Interviewer: The target is the FAD assembly factor SdhE from Pseudomonadota: MSGSMLSSAALDERRRRILFRAWRRGMREMDLVMGQFADANLPTMSESELDEFERLMEAPDPEVLAWIVGERPTPAVHDTPLFARIAAAPREARERANRDR

The starting design is an 88-residue minibinder: PSEADERYFALMEELAAELRRIADGEEAAGLDLSRVRSALMLVAYITGSPALPEIRKIGDDDPEALREASREVLERYERLKRAFEAAR

The predicted pose of the binder on its target:
Amino acid sequence: MSGSMLSSAALDERRRRILFRAWRRGMREMDLVMGQFADANLPTMSESELDEFERLMEAPDPEVLAWIVGERPTPAVHDTPLFARIAAAPREARERANRDR
Amino acid sequence: PSEADERYFALMEELAAELRRIADGEEAAGLDLSRVRSALMLVAYITGSPALPEIRKIGDDDPEALREASREVLERYERLKRAFEAAR
């Protein structure tokens, strides 16, 4: 049953590999962005979104950061709803902390 | 606050440390200005700094502009950090 494959205790091998790579970018900025997104979202991402995430991890980290902060336009191949979620997530974490006041 | 929030701020603090090095007057020759610029960009983005459009124009060959921007963004970051600690 598909529900049992998504238990909180386990990720499948593909998702575990993606999570490991997401936290080991070589650039702390991108560890924060990609690793935190992966922690929160990998269990519920579709196969198409996993493909997209892996392709994004192939791009040079300084370029991806430039796209996120708006320094350079995002290439069309990466200009997707998933990318928009990835870019928004660090600000959403900040807003969540502020609301707890 | 959650473990995720604590990890988030730990990573933010590592980025802020790059900004503090230049903001505290360390000589540009001893700094990796490309690294400072990258950290500055993300911290400004996350904190919603109104200076981000100007910061995007700063080259990694302009240490005085990076220093000035880093001081401004650090003040904003420190306010966010104190708010997080107060909510704990």

Where do they meet?

Designer: Mainly along binder helices 1 and 2. They cover a nonpolar patch of the target that includes L32, V33, L65, V69 and P90, bordered by charged R28, E29, E71 and R96. Every structure and outcome here is computed, not measured. Each candidate is compared with the template, the best design so far.

Interviewer: What does R37→E + L42→Q do?

Designer: Predicted binding is far weaker, with no reliable pose. In the template, binder R37 forms a salt bridge with target E71, and L42 rests against target E29, V33 and L65. Charge repulsion and a buried polar amide could both contribute.

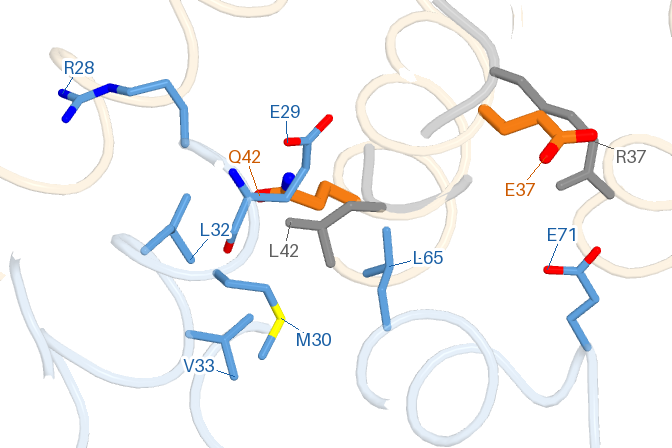
R37→E + L42→Q overlaid on the template's pose, old side chains gray and new orange, with target residues including V33, L65 and E71 blue. Here and below, any dashes link polar atoms that lie close in one sampled model; the discussion ignores those that don't recur across predictions.

Interviewer: And Y8→R + L15→S, on helix 1?

Designer: That is computed to be highly unfavorable, leaving the binder's placement uncertain. Its Y8 ring lies against target L32, Q36, P90 and A93, and its L15 against target E29. A charged group and a small polar one probably cover those surfaces poorly.

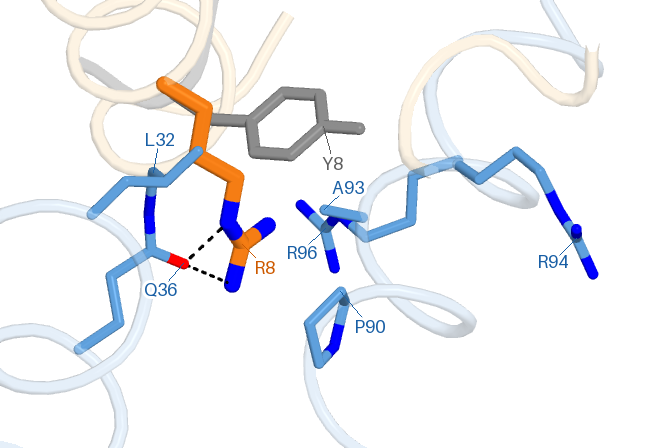
Y8→R beside target L32, Q36, P90 and A93.

Interviewer: What about L42→Y + T47→W, on helix 2?

Designer: Predicted binding is weaker. Tryptophan makes fuller contact with target R94, but tyrosine loses target V33, and binder R7 gives up its salt bridge to target D39. The bulkier pair may shift how the binder sits.

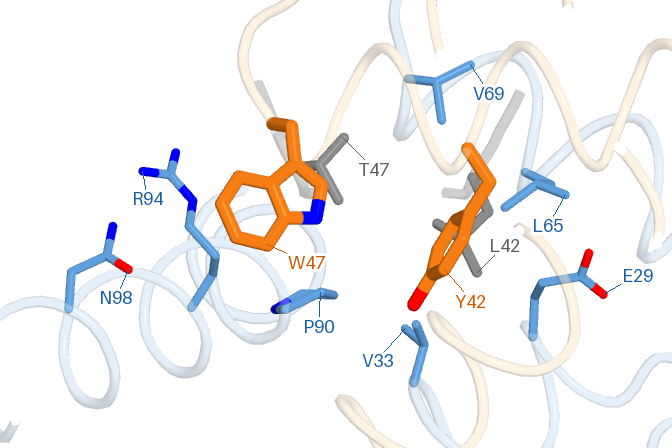
L42→Y + T47→W near target E29, V33, L65 and R94.

Interviewer: How does L42→R + Y45→D fare?

Designer: It is predicted to be severely damaging, and no dependable complex emerges. Binder Y45 normally lies on target I68, V69 and R91 and hydrogen-bonds to the backbone of target A87. Both swaps put charges onto largely nonpolar surface, where shedding water is probably costly.

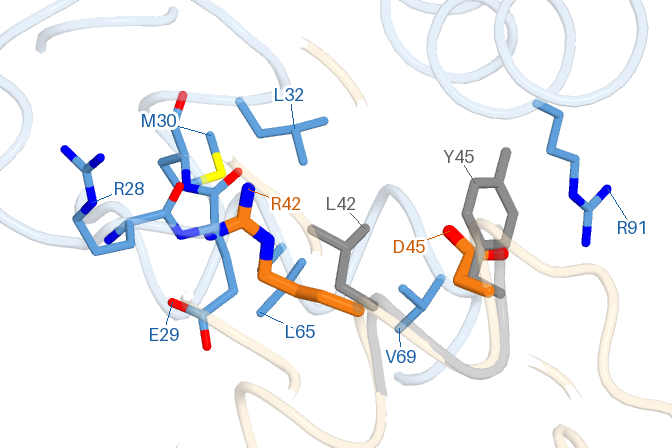
L42→R + Y45→D overlaid on the template's pose, near target E29, L65, V69 and R91.

Interviewer: Take D5→N + R37→E.

Designer: Predicted binding is much weaker, without a trustworthy pose. Binder D5 pairs with target R96, and binder R37 with target E71. This candidate neutralizes one charge and reverses the other. The recurrence of R37→E casts suspicion on it, though it is not isolated.

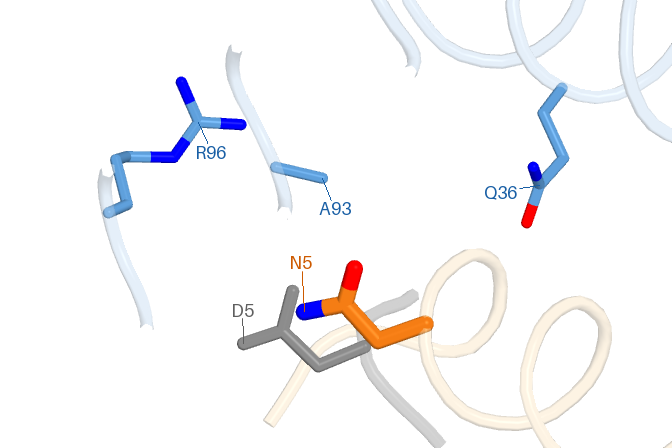
D5→N beside target Q36, A93 and R96.

Interviewer: What happens with L11→M + M41→L?

Designer: Predicted binding is stronger, and this becomes the template. Binder M11 keeps leucine's contacts with target W23 and L32, while binder L41 holds target V69 and leaves E71. Flexible methionine may settle better at 11, or compact leucine at 41, but the contacts don't explain the gain.

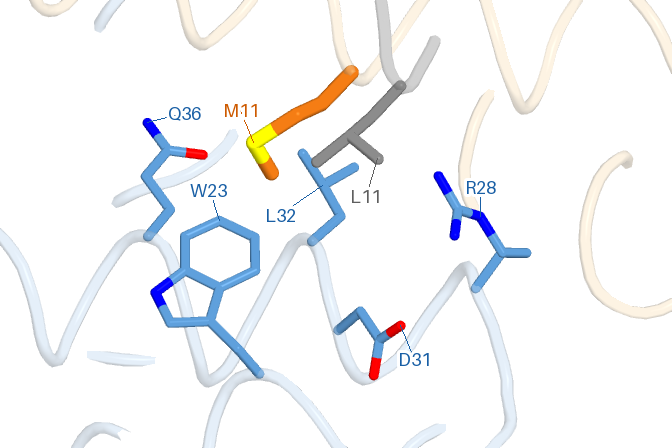
L11→M beside target W23, D31 and L32.

Interviewer: And R7→L + L42→Y?

Designer: The pair is computed to be strongly unfavorable. Binder position 7 trades a salt bridge with target D39 for contact with target M5. Tyrosine keeps leucine's partners and adds target L32, so touching more residues need not mean a better fit. Either the lost charge or the ring's bulk could be responsible.

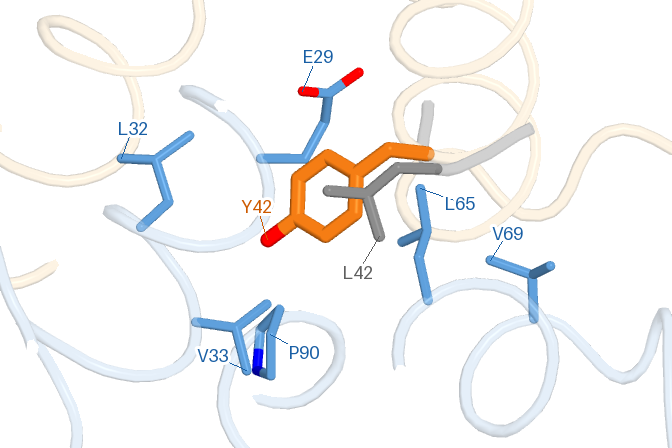
L42→Y among target E29, L32, V33 and L65.

Interviewer: What comes of R37→H + A86→R?

Designer: Weaker predicted binding. Histidine, shorter and mostly neutral, only grazes target E71, where arginine makes a salt bridge. The new arginine on helix 4 merely brushes target R101, a like charge, so it probably offers no compensation.

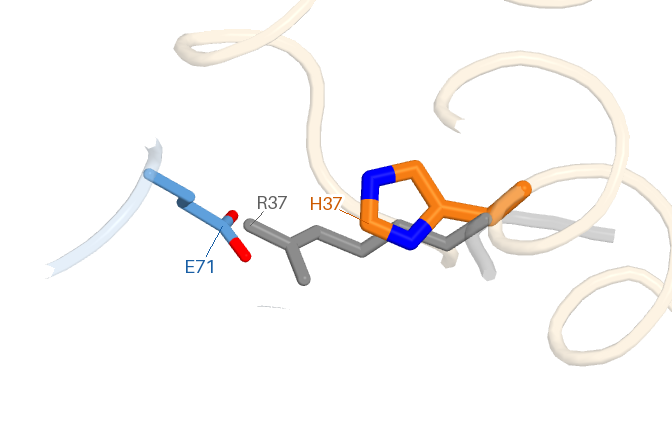
R37→H beside target E71.

Interviewer: How about I46→V + R79→E?

Designer: It is predicted to be tolerated, with little change, so the template stays. Valine still touches target P90, though the binder's backbone hydrogen bond to target R94 goes. Binder position 79 has no lasting target contact with either charge.

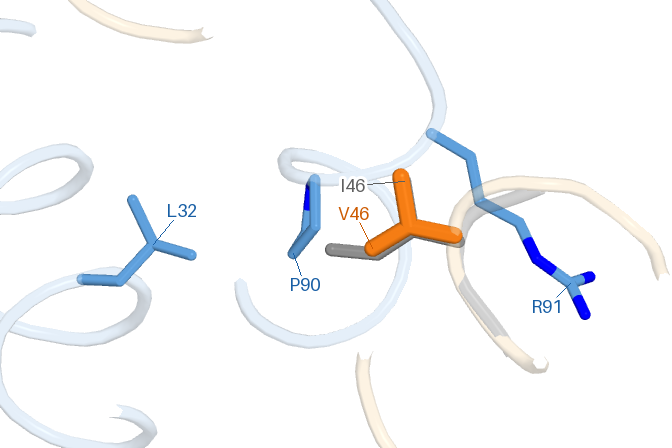
I46→V near target L32, P90 and R91.

Interviewer: And A4→Q + R35→H?

Designer: This candidate is predicted to be advantageous, and both swaps carry forward. Binder R35 only skims target R28 and E29 in the template, whereas histidine hydrogen-bonds to that E29 and may ease repulsion from R28. Glutamine lightly touches target Q36 and A40, and binder M11 gains target P90. Neither swap can take sole credit.

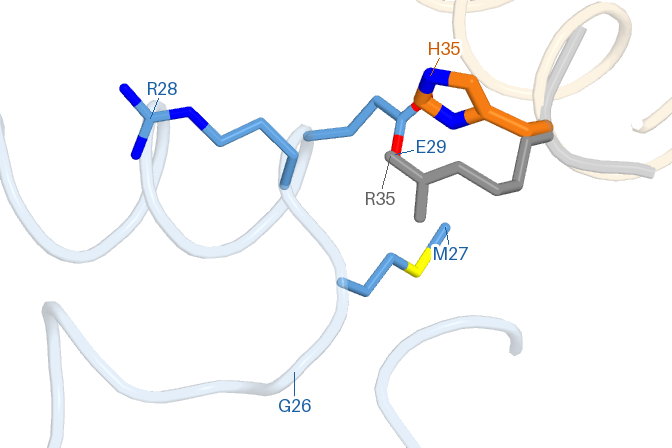
R35→H beside target M27, R28 and E29.

Interviewer: What does M11→K + L41→Y give?

Designer: Far weaker predicted binding, and no convincing docked arrangement. Binder M11 sits against target L32 and P90, a nonpolar setting likely to penalize lysine's charge. Tyrosine may also be too large for leucine's place against target V69.

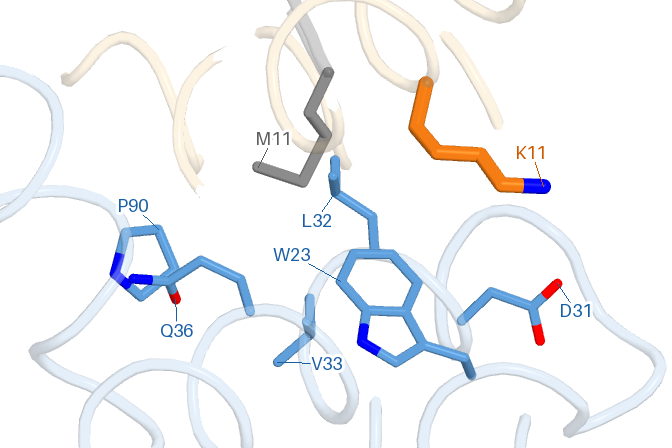
M11→K among target W23, L32 and P90.

Interviewer: Consider Q4→E + Y8→F.

Designer: Predicted binding is about the same, and the template is kept. Glutamate finds no stable partner. Binder Y8 touches target Q36, A89, P90 and A93, while phenylalanine touches target A93 and R94. The hydroxyl looks dispensable, although the two swaps might offset each other.

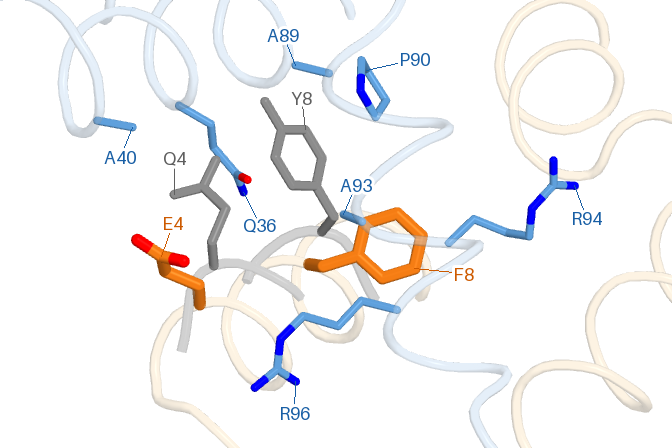
Q4→E + Y8→F near target Q36, A40, P90 and A93.

Interviewer: What about Q4→V + A39→L?

Designer: That is computed to be unfavorable. Valine gains contact with target A40, but binder position 39 exchanges its backbone hydrogen bond to target E29 for simple packing. Binder S38 also loses target E29, and binder L41 loses target V69, suggesting that the larger leucine nudges helix 2 away.

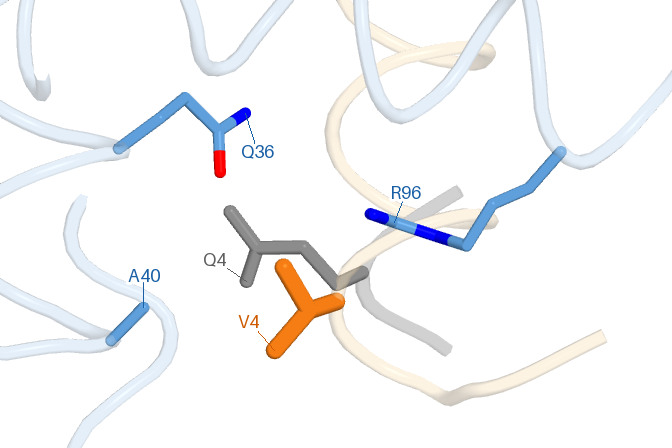
Q4→V beside target Q36 and A40.

Interviewer: And M11→K + E14→T?

Designer: Together they are predicted to be very damaging. Lysine lies against target W23 and L32, again bringing charge to nonpolar neighbors. Threonine, short and neutral, loses the salt bridge that binder E14 makes with target R28. Both changes plausibly hurt.

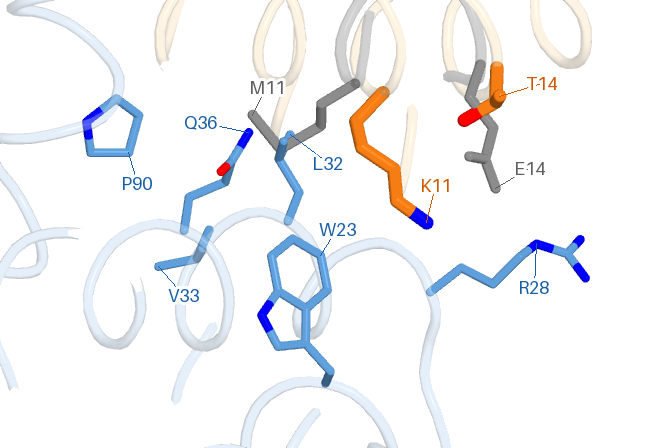
M11→K + E14→T near target W23, R28 and L32.

Interviewer: How does Y8→F + A87→S do?

Designer: It is computed to be favorable and becomes the template. Phenylalanine leaves target Q36 and A89 for L32 while keeping P90 and A93, a setting that should suit a nonpolar ring. Serine on helix 4 meets target D100. Binder Q4 also gains a hydrogen bond to the backbone of target Q36. Since Y8→F changes little alongside Q4→E, the gain may depend on keeping glutamine, adding serine, or both.

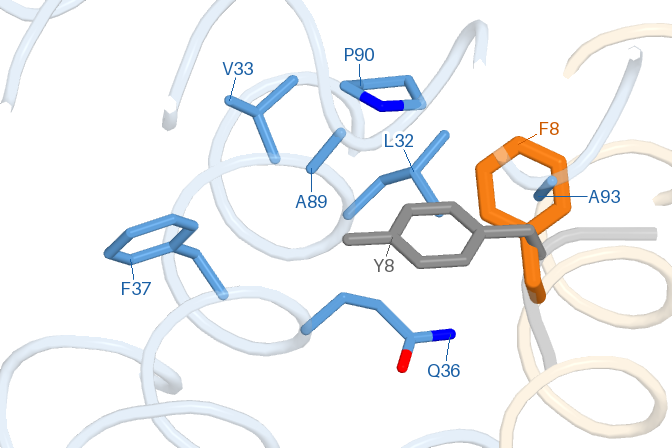
Y8→F among target L32, Q36, P90 and A93.

Interviewer: What follows from Q4→E + F8→Y?

Designer: Predicted binding is weaker. Glutamate touches target A40 but lacks glutamine's hydrogen bond. The restored tyrosine moves from target L32 back toward Q36 and A89, and binder M11 loses target W23 and D31. That fits a preference for binder Q4 and F8 together, without separating them.

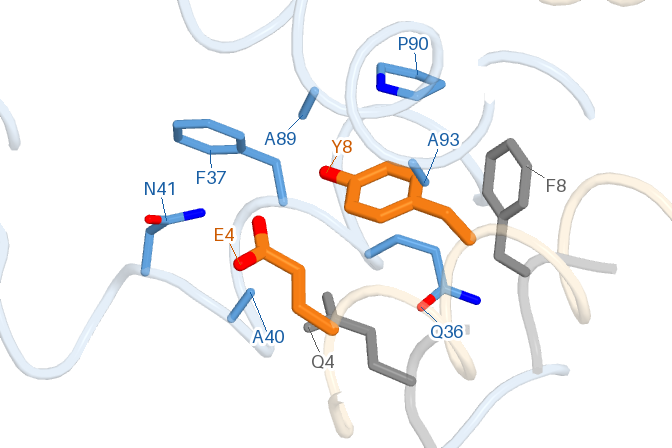
Q4→E + F8→Y near target Q36, A40, A89 and P90.

Interviewer: And L41→M + R56→L?

Designer: Predicted binding is essentially unchanged, so the template stands. Methionine keeps the contact with target V69. On helix 3, leucine loses arginine's hydrogen bond to that valine's backbone but lies along target V69, G70 and E71, so packing may suffice there.

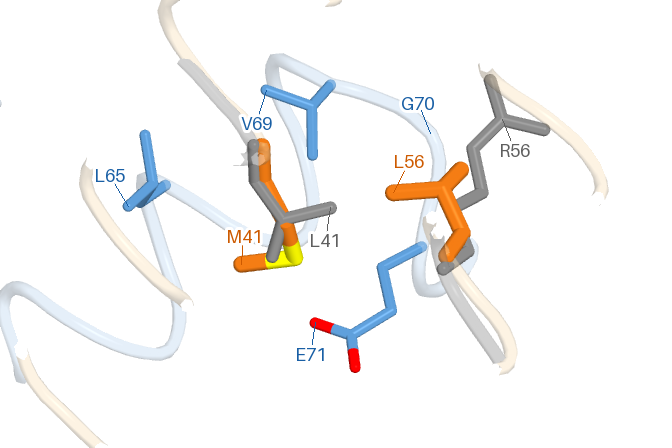
L41→M + R56→L beside target V69, G70 and E71.

Interviewer: Which design is best overall?

Designer: The one carrying A4→Q + Y8→F + L11→M + R35→H + M41→L + A87→S. Its predicted binding is far stronger than the starting design's, and its interface is modelled with confidence: PSEQDERFFAMMEELAAELRRIADGEEAAGLDLSHVRSALLLVAYITGSPALPEIRKIGDDDPEALREASREVLERYERLKRAFEASR

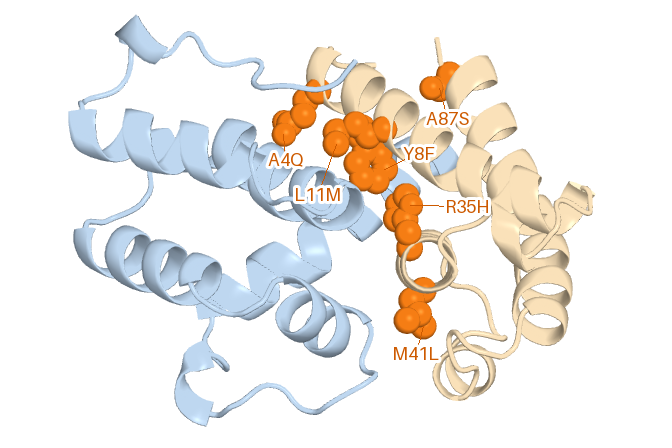
The final complex, target pale blue and binder pale orange, with side chains that differ from the start as orange spheres.

Interviewer: So what does this target want from a binder?

Designer: The predictions favor a nonpolar center, though paired swaps make each position's role an inference. On binder helix 1, that means F8 against target L32, P90 and A93, and M11 against target W23 and L32. On helix 2, it means L41 on target V69, L42 on target V33 and L65, and aromatic Y45 across target I68 and V69.

Around that center, they favor matched polar partners: binder R37 with target E71, binder E14 with target R28, and binder D5 with target R96, plus hydrogen bonds from binder H35 and Q4 to target E29 and Q36. There is latitude for valine at binder position 46, methionine at 41 and leucine at 56.

They disfavor candidates that put charge at binder positions 8, 11, 42 or 45, replace L42 with glutamine or tyrosine, enlarge A39 to leucine, or give up those surrounding salt bridges.